Scientist: The target is the UPF0033 domain-containing protein from Actinomycetes: MGGRRAVTTVDARGLRCPAPVIRLARAAADAPPGTELTVLATDPAAVHDVPAWARMRGHEMVSATEQDGVHSLTVRTHA

The starting binder is a nanobody: QVQLQESGGGLVQAGGSLRLSCAASGNISSFSIGGWYRQAPGKEREFVAGIFRSFTDYADSVKGRFTISRDNAKNTVYLQMNSLKPEDTAVYYCAADSKSRPYLYWGQGTQVTVSS

Co-folded model of the target and the binder:
């Protein structure tokens, strides 16, 4: 039984570490398994923090892109 | 490279408490430490609690009953488990994130058995 993917964007631009991960984690806590969540961050620490948090929490790192100083970091939740 | 040693498991009656410890040794400077998982017979290993920087996270099934903490001076992570239920019975694993490789390292596990 495959879960339905849903994309939700979490805005953390202008916030310093660890705020981008905290906002993403709050959104993930309420999301069903298989949900794709994207955090937008300008603090470059998020590029390393989000994947590290995802590994510890058991989520999948889907993508990491950057445009005009904004990092878009997408994870897929797991149960 | 890093050794994770869990301790504090055992047999306890429902409603009781246990405190698990995970002591890290070896090449700990290359690891970030702070997660607990558990696996009951016939089930997949599931997330229980994690600590990342100053932020903590819990599985819904343990919120309000379990507390994760870390003593960085001792390189030890703790899991205080209160109001234990028979469904908490599992092998509990400590997990560490490697800075040099994108995967988790696991301890040997400690058995927790909660009798009714």
């Amino acid at each position: 039984m495959g879960g339905r993917r849903a994309v939700t964007t979490v805005d953390a631009r202008g916030l310093r570490c660890p705020a981008p991960v905290i906002r993403l984690a709050r959104a993930a806590a309420d999301a069903p398994p298989g949900t794709e969540l994207t955090v937008l961050a300008t603090d470059p620490a998020a590029v390393h923090d989000v994947p590290a948090w995802a590994r510890m929490r058991g989520h999948e790192m889907v993508s990491a892109t950057e445009q005009d100083g904004v990092h878009s970091l997408t994870v897929r939740t797991h149960a | 490279q890093v050794q994770l040693q869990e301790s504090g498991g055992g047999l306890v009656q429902a409603g009781g408490s246990l405190r698990l410890s995970c002591a890290a040794s070896g090449n700990i400077s290359s690891f970030s430490i702070g997660g607990w998982y558990r696996q009951a017979p016939g089930k997949e290993r599931e997330f229980v609690a994690g600590i990342f920087r100053s932020f903590t996270d819990y599985a819904d099934s343990v919120k309000g009953r379990f507390t994760i903490s870390r003593d960085n001076a001792k390189n030890t992570v703790y899991l205080q488990m209160n109001s234990l239920k028979p469904e908490d019975t599992a092998v509990y694993y400590c997990a560490a994130d490697s800075k040099s490789r994108p995967y988790l390292y696991w301890g040997q596990g400690t058995q927790v058995t909660v009798s009714s």

Colleague: All the structures and binding outcomes here are computed, and none is measured.

Scientist: Numbering sequentially along the chain, the first candidate has P to R at position 102, in CDR3. Does it bind worse than the starting design?

Colleague: No, it is predicted to be equivalent, so the start remains our baseline. P102 only grazes the target's R55, and arginine finds no lasting partner. Elsewhere, the binder gains one hydrogen bond and loses another.

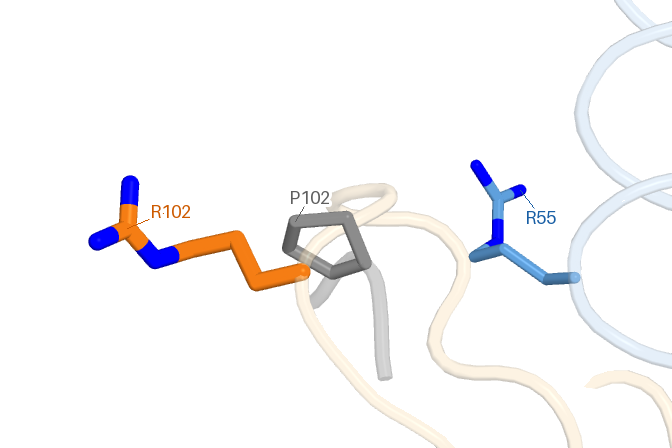
P to R at position 102 near R55, with the old side chain gray, the new one orange and target residues blue. Each close-up shows one of several predicted models, with close polar atoms joined by dashes; some don't hold up in repeat predictions, and the text doesn't count them.

Scientist: Is G to I at position 34, with A to I at position 96, worth pursuing?

Colleague: No, predicted binding is far worse. G34 in CDR1 brushes the target's M56, while A96 in CDR3 has no stable contact. The candidate has no reliable pose, and either substitution could be responsible.

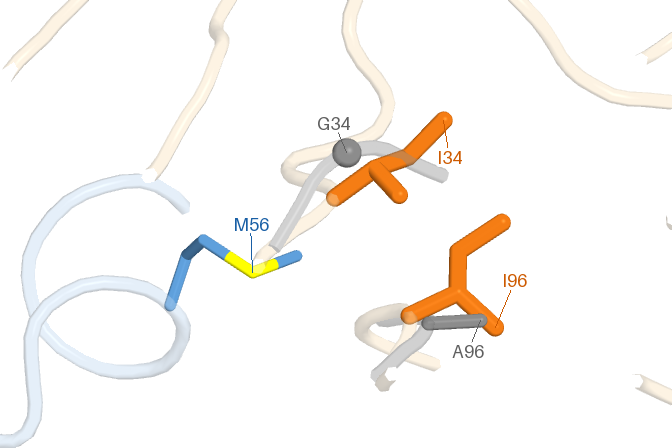
Isoleucines at positions 34 and 96, laid onto the earlier pose, with the target's M56.

Scientist: Would R to I at position 53 compromise the hold?

Colleague: Unlikely; the modelled hold stays about the same. R53 in CDR2 packs against the target's C17 and forms a salt bridge with D49. Isoleucine instead rests on the target's H48 and hydrogen-bonds to D49 through its backbone, which may offset the lost bridge.

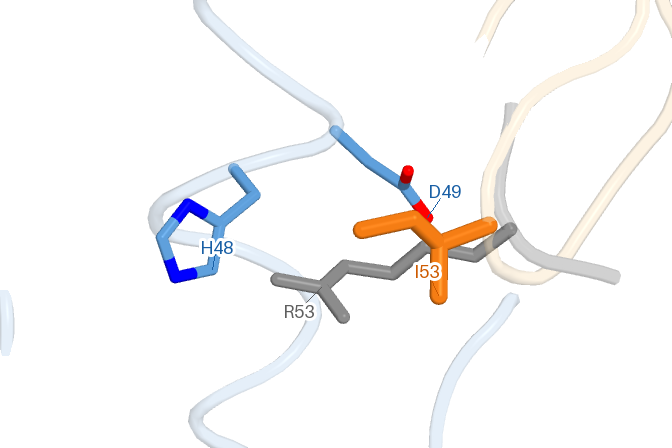
R to I at position 53 beside the target's H48 and D49, with the old binder laid onto the new pose.

Scientist: Is G to Y at position 34, with F to L at position 55, worse than the baseline?

Colleague: No, the prediction is about level. F55 in CDR2 covers a hydrophobic helical patch of the target: V21, I22, A25 and W53. Leucine keeps only I22 and A25, though the binder's I33 and F47 gain packing. Y34 still just brushes the target's M56, so a large residue can fit there.

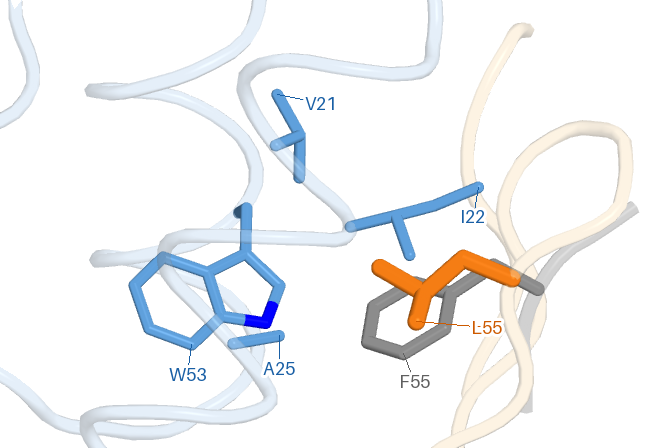
F to L at position 55 against the target's V21, I22, A25 and W53.

Scientist: Is F to Y at position 52, with P to K at position 102, worth pursuing?

Colleague: Yes, it is predicted to bind better and becomes the baseline. In CDR2, tyrosine trades phenylalanine's contacts with the target's V21, D49 and A52 for W53, while K102 only skims R55. The binder's I33 and A95 gain packing, and its R101 gains a backbone hydrogen bond to the target's R55. Neither substitution can claim the credit alone.

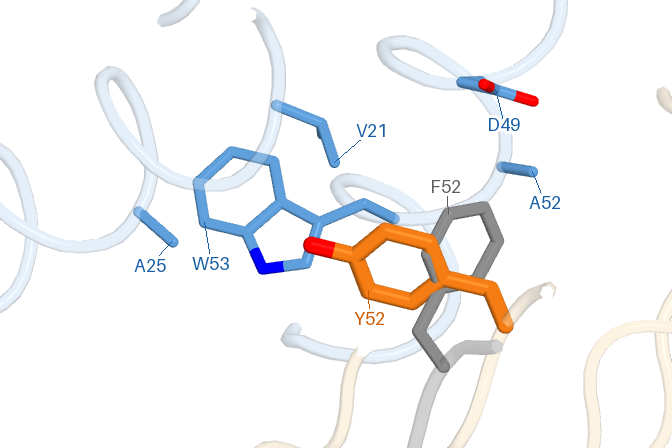
F to Y at position 52 among the target's V21, D49, A52 and W53.

Scientist: Would R to S at position 53 weaken the grip?

Colleague: Yes, the model suggests so. Serine hydrogen-bonds to the target's D49 but loses the salt bridge and the packing on C17 and D49. Since isoleucine was tolerated, this position may need enough side chain to pack, more than it needs charge.

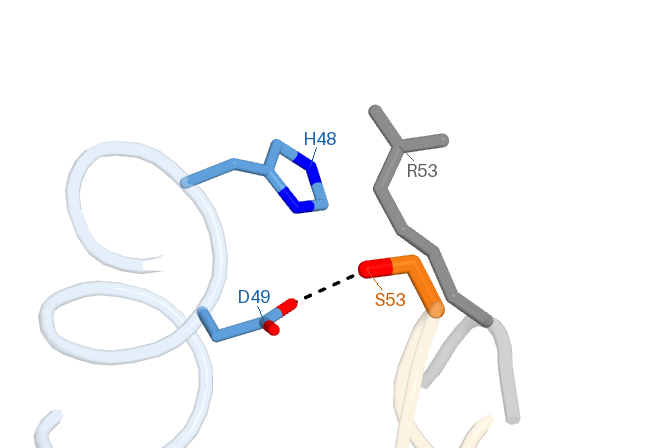
R to S at position 53 near the target's H48 and D49, with the old binder laid onto the new pose.

Scientist: Does F to W at position 55, with L to P at position 104, bind worse?

Colleague: Yes, far worse in the prediction, with no dependable pose. F55 sits on the target's V21, I22 and A25, and L104 in CDR3 on its R55 and M56. Tryptophan might crowd the patch, or proline might distort the loop.

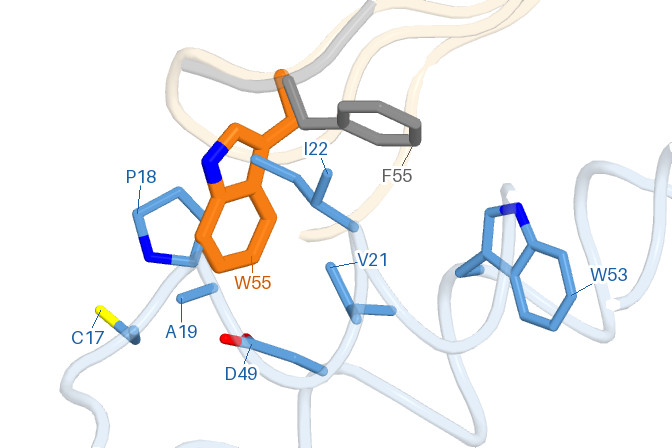
F to W at position 55, laid onto the earlier pose, near the target's P18, V21, I22 and W53.

Scientist: Is Y to F at position 103 worth pursuing?

Colleague: No, computed binding is worse. This CDR3 substitution removes only a hydroxyl, and both rings hardly touch the target's R55. The contacts don't explain the loss.

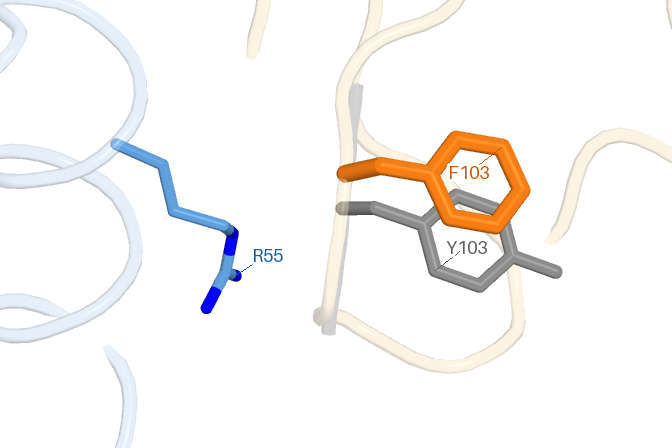
Y to F at position 103 beside the target's R55.

Scientist: Would D to E at position 57 compromise the hold?

Colleague: Unlikely; it is expected to stay the same. The longer acid keeps CDR2's salt bridge with the target's R57, packs against it and hydrogen-bonds to the target's W53. Either acid seems to serve, and the baseline keeps aspartate.

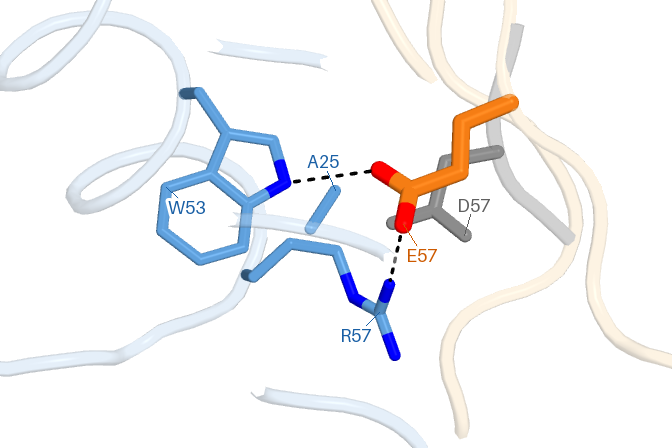
D to E at position 57 with the target's W53 and R57.

Scientist: Take G to K at position 35, Y to D at position 52 and Y to L at position 103. Is that worse?

Colleague: Yes, it is predicted to be far worse, with no credible pose. Charges replace G35, beside the target's M56, and Y52, on its W53, and may suit those nonpolar neighbors poorly. Position 103 also loses its ring near the target's R55, so the blame is uncertain.

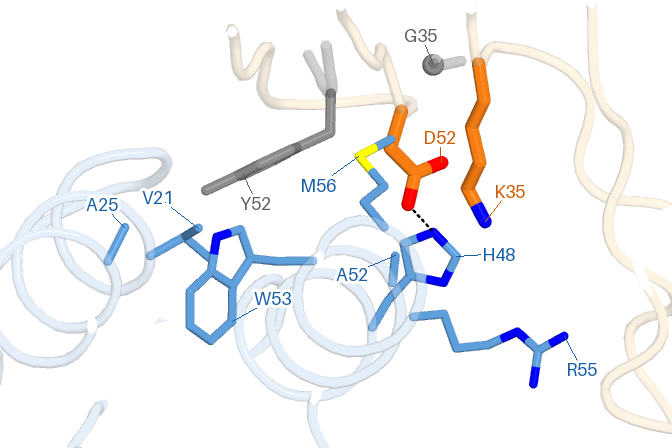
Y to D at position 52 and G to K at position 35, with the target's W53 and M56.

Scientist: Is G to L at position 35 worth pursuing by itself?

Colleague: No, modelled binding is far worse, again without a settled pose. This CDR1 glycine lies just against the target's M56. With lysine and leucine both in poor candidates, I infer there is little room for a side chain.

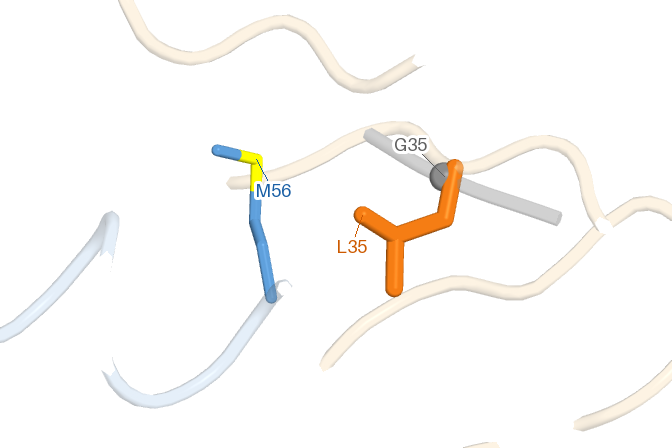
G to L at position 35 beside the target's M56.

Scientist: Would G to I at position 34, with D to N at position 57, loosen the hold?

Colleague: Yes, greatly, and the prediction yields no trustworthy pose. Neutral asparagine cannot keep the salt bridge with the target's R57. But I34, near the target's M56, was also in an earlier collapse, so the lost charge may not be the cause.

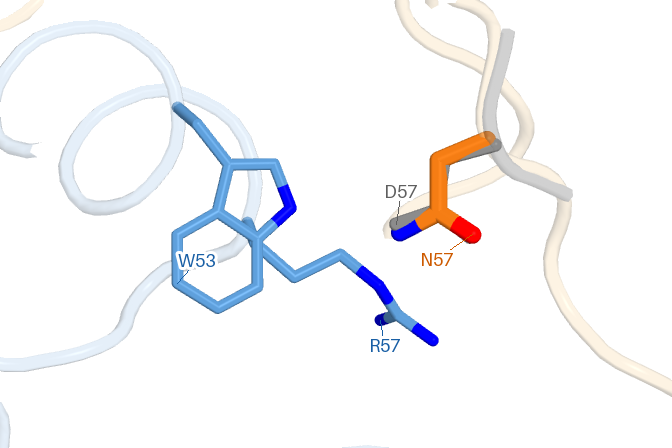
D to N at position 57, laid onto the earlier pose, with the target's W53 and R57.

Scientist: Is R to W at position 101, with Y to H at position 103, worse than the baseline?

Colleague: Yes, it is computed to be worse. W101 packs on the target's A52 but gives up the backbone hydrogen bond to R55, and H103 has no steady partner. The binder's A95 and L104 lose their packing too, suggesting that CDR3 sits less snugly.

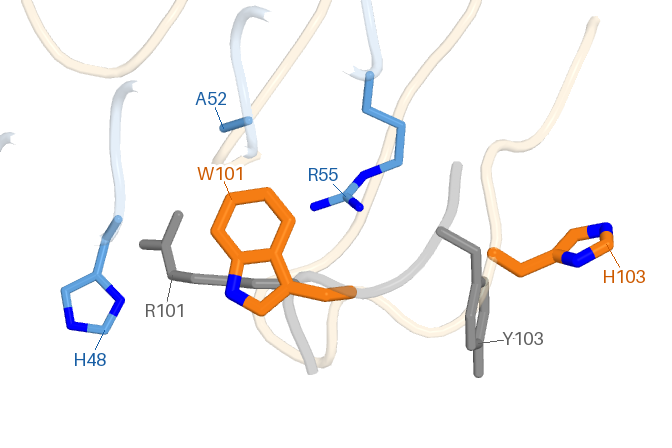
R to W at position 101 and Y to H at position 103, with the target's H48, A52 and R55.

Scientist: Is Y to F at position 52, with Y to R at position 103, worth pursuing?

Colleague: Yes, predicted binding improves, making this the baseline. The restored phenylalanine packs on the target's V21, D49 and A52 as well as W53. R103 only grazes the target's R55, but the binder's K102 now packs there, while the contacts gained earlier by I33, A95 and R101 disappear. The two substitutions' effects can't be separated.

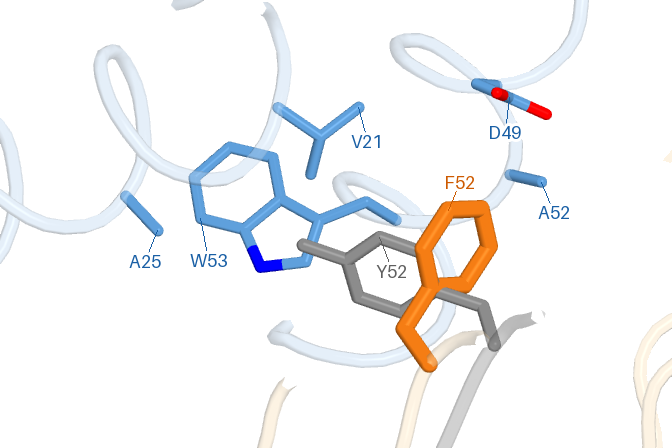
Y to F at position 52 among the target's V21, D49, A52 and W53.

Scientist: Would L to V at position 104 compromise the hold?

Colleague: Yes, severely, according to the model. Leucine scarcely touches the target's R55 in this baseline, and valine actually packs on it, so the contacts offer no explanation. Perhaps CDR3's shape depends on leucine, which would also fit the proline result.

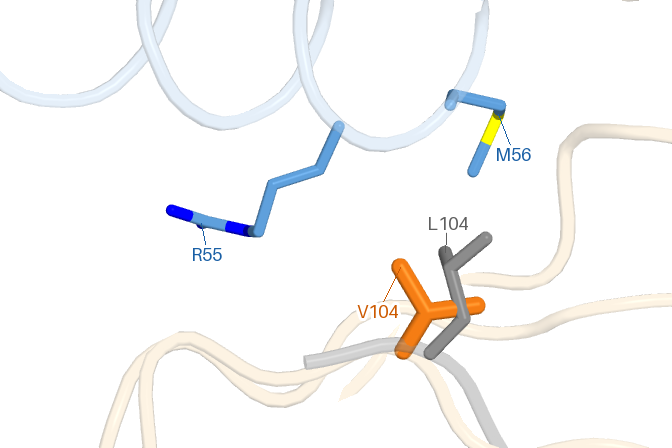
L to V at position 104 near the target's R55 and M56.

Scientist: Does F to L at position 52 bind worse?

Colleague: No, it is predicted to bind far better and is the new baseline. Leucine keeps the target's D49 and W53 but leaves V21 and A52. Meanwhile, the binder's I33 reaches the target's M56, F55 reaches P18, and D57 hydrogen-bonds to W53. A smaller hydrophobic residue may let its neighbors settle closer.

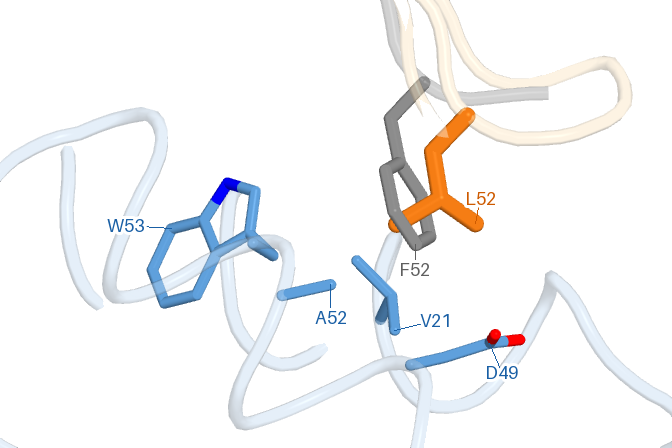
F to L at position 52 with the target's V21, D49, A52 and W53.

Scientist: Is I to V at position 33, with D to G at position 57, worth pursuing?

Colleague: No, expected binding is worse. Valine in CDR1 still packs on the target's M56. Glycine loses the salt bridge to the target's R57, the hydrogen bond to W53 and all of aspartate's packing, making it the likelier cause, though it isn't tried alone.

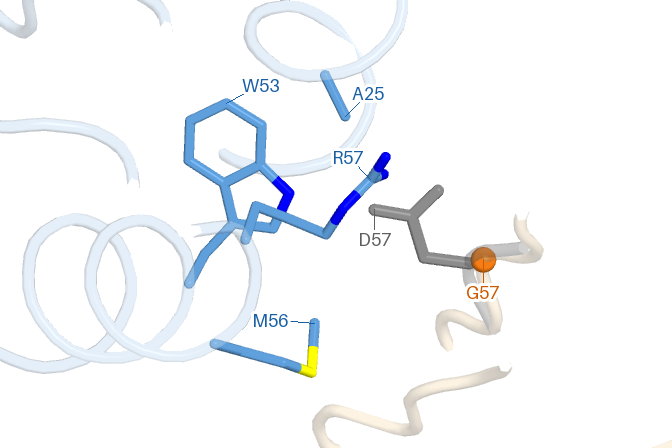
D to G at position 57 near the target's W53, M56 and R57.

Scientist: Would F to I at position 31, I to A at position 33 and S to D at position 98 weaken the grip?

Colleague: Unlikely; the predicted grip tightens, and all three enter the baseline. Position 31 in CDR1 stays out of steady contact, and A33 still packs on the target's M56. D98 in CDR3, like serine, only skims the target's R55, though its charge may suit that neighbor. The binder's R53 and L104 gain packing while F47 and D57 lose some, so no single cause stands out.

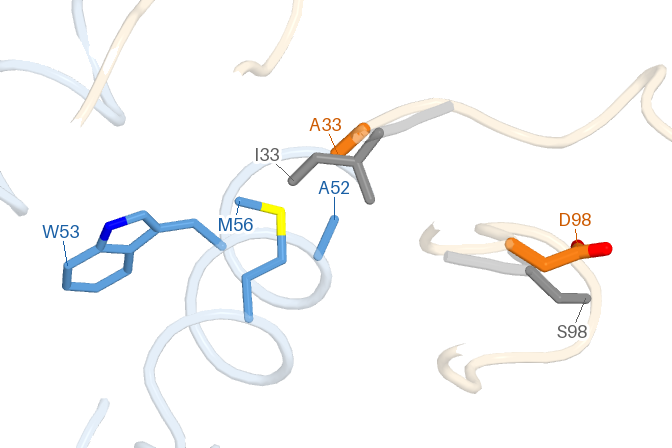
I to A at position 33 and S to D at position 98, with the target's A52, W53 and M56.

Scientist: What about I to T at position 51, S to R at position 54 and R to Q at position 103? Is that worse?

Colleague: Yes, it is modelled as worse. R54 in CDR2 packs on the target's P18, which serine only brushed, while positions 51 and 103 remain marginal. The binder's A33 and L104 both leave the target's M56, which may outweigh new packing by F47 and L52.

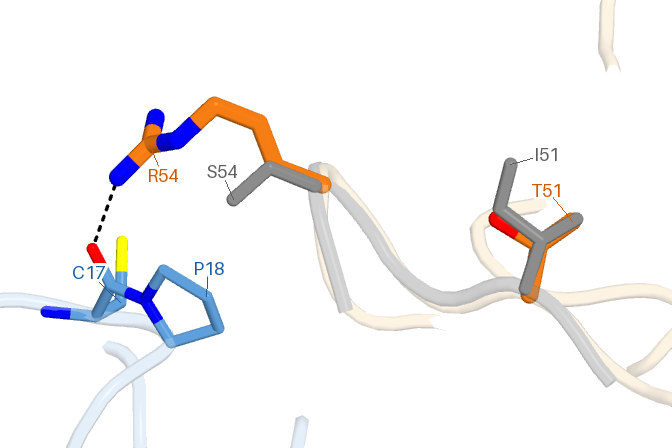
S to R at position 54 and I to T at position 51, with the target's C17 and P18.

Scientist: Which design is best overall?

Colleague: The baseline carrying I31, A33, L52, D98, K102 and R103. It is predicted to bind far better than the start, with a confidently modelled interface: QVQLQESGGGLVQAGGSLRLSCAASGNISSISAGGWYRQAPGKEREFVAGILRSFTDYADSVKGRFTISRDNAKNTVYLQMNSLKPEDTAVYYCAADDKSRKRLYWGQGTQVTVSS

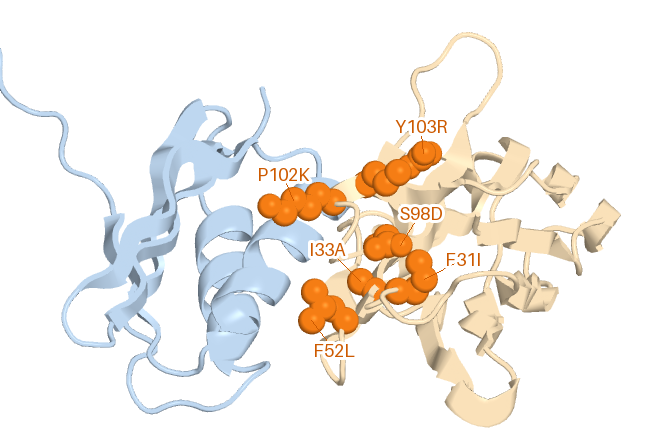
The final complex, with the target pale blue, the binder pale orange and side chains that differ from the start as orange spheres.

Scientist: So what does this target want from a binder?

Colleague: The predictions favor hydrophobic packing on its helices, flanked by complementary charges. The binder's L52 meets the target's D49 and W53, and F55 covers P18, V21, I22 and A25. The target's M56 is surrounded by the binder's A33, L104 and framework Y37, which also hydrogen-bonds to its backbone.

Acids at binder positions 57 and 97 pair with the target's R57 and R55, with framework F47 also packing on R57. The binder's R53 pairs with the target's D49, although isoleucine serves comparably in an earlier baseline.

The predictions favor keeping G35 and L104, and avoiding serine at 53, phenylalanine at 103 and the larger phenylalanine in place of L52. Isoleucine at 34, tryptophan at 55 and losing the acid at 57 also look risky, but that evidence comes only from combined substitutions.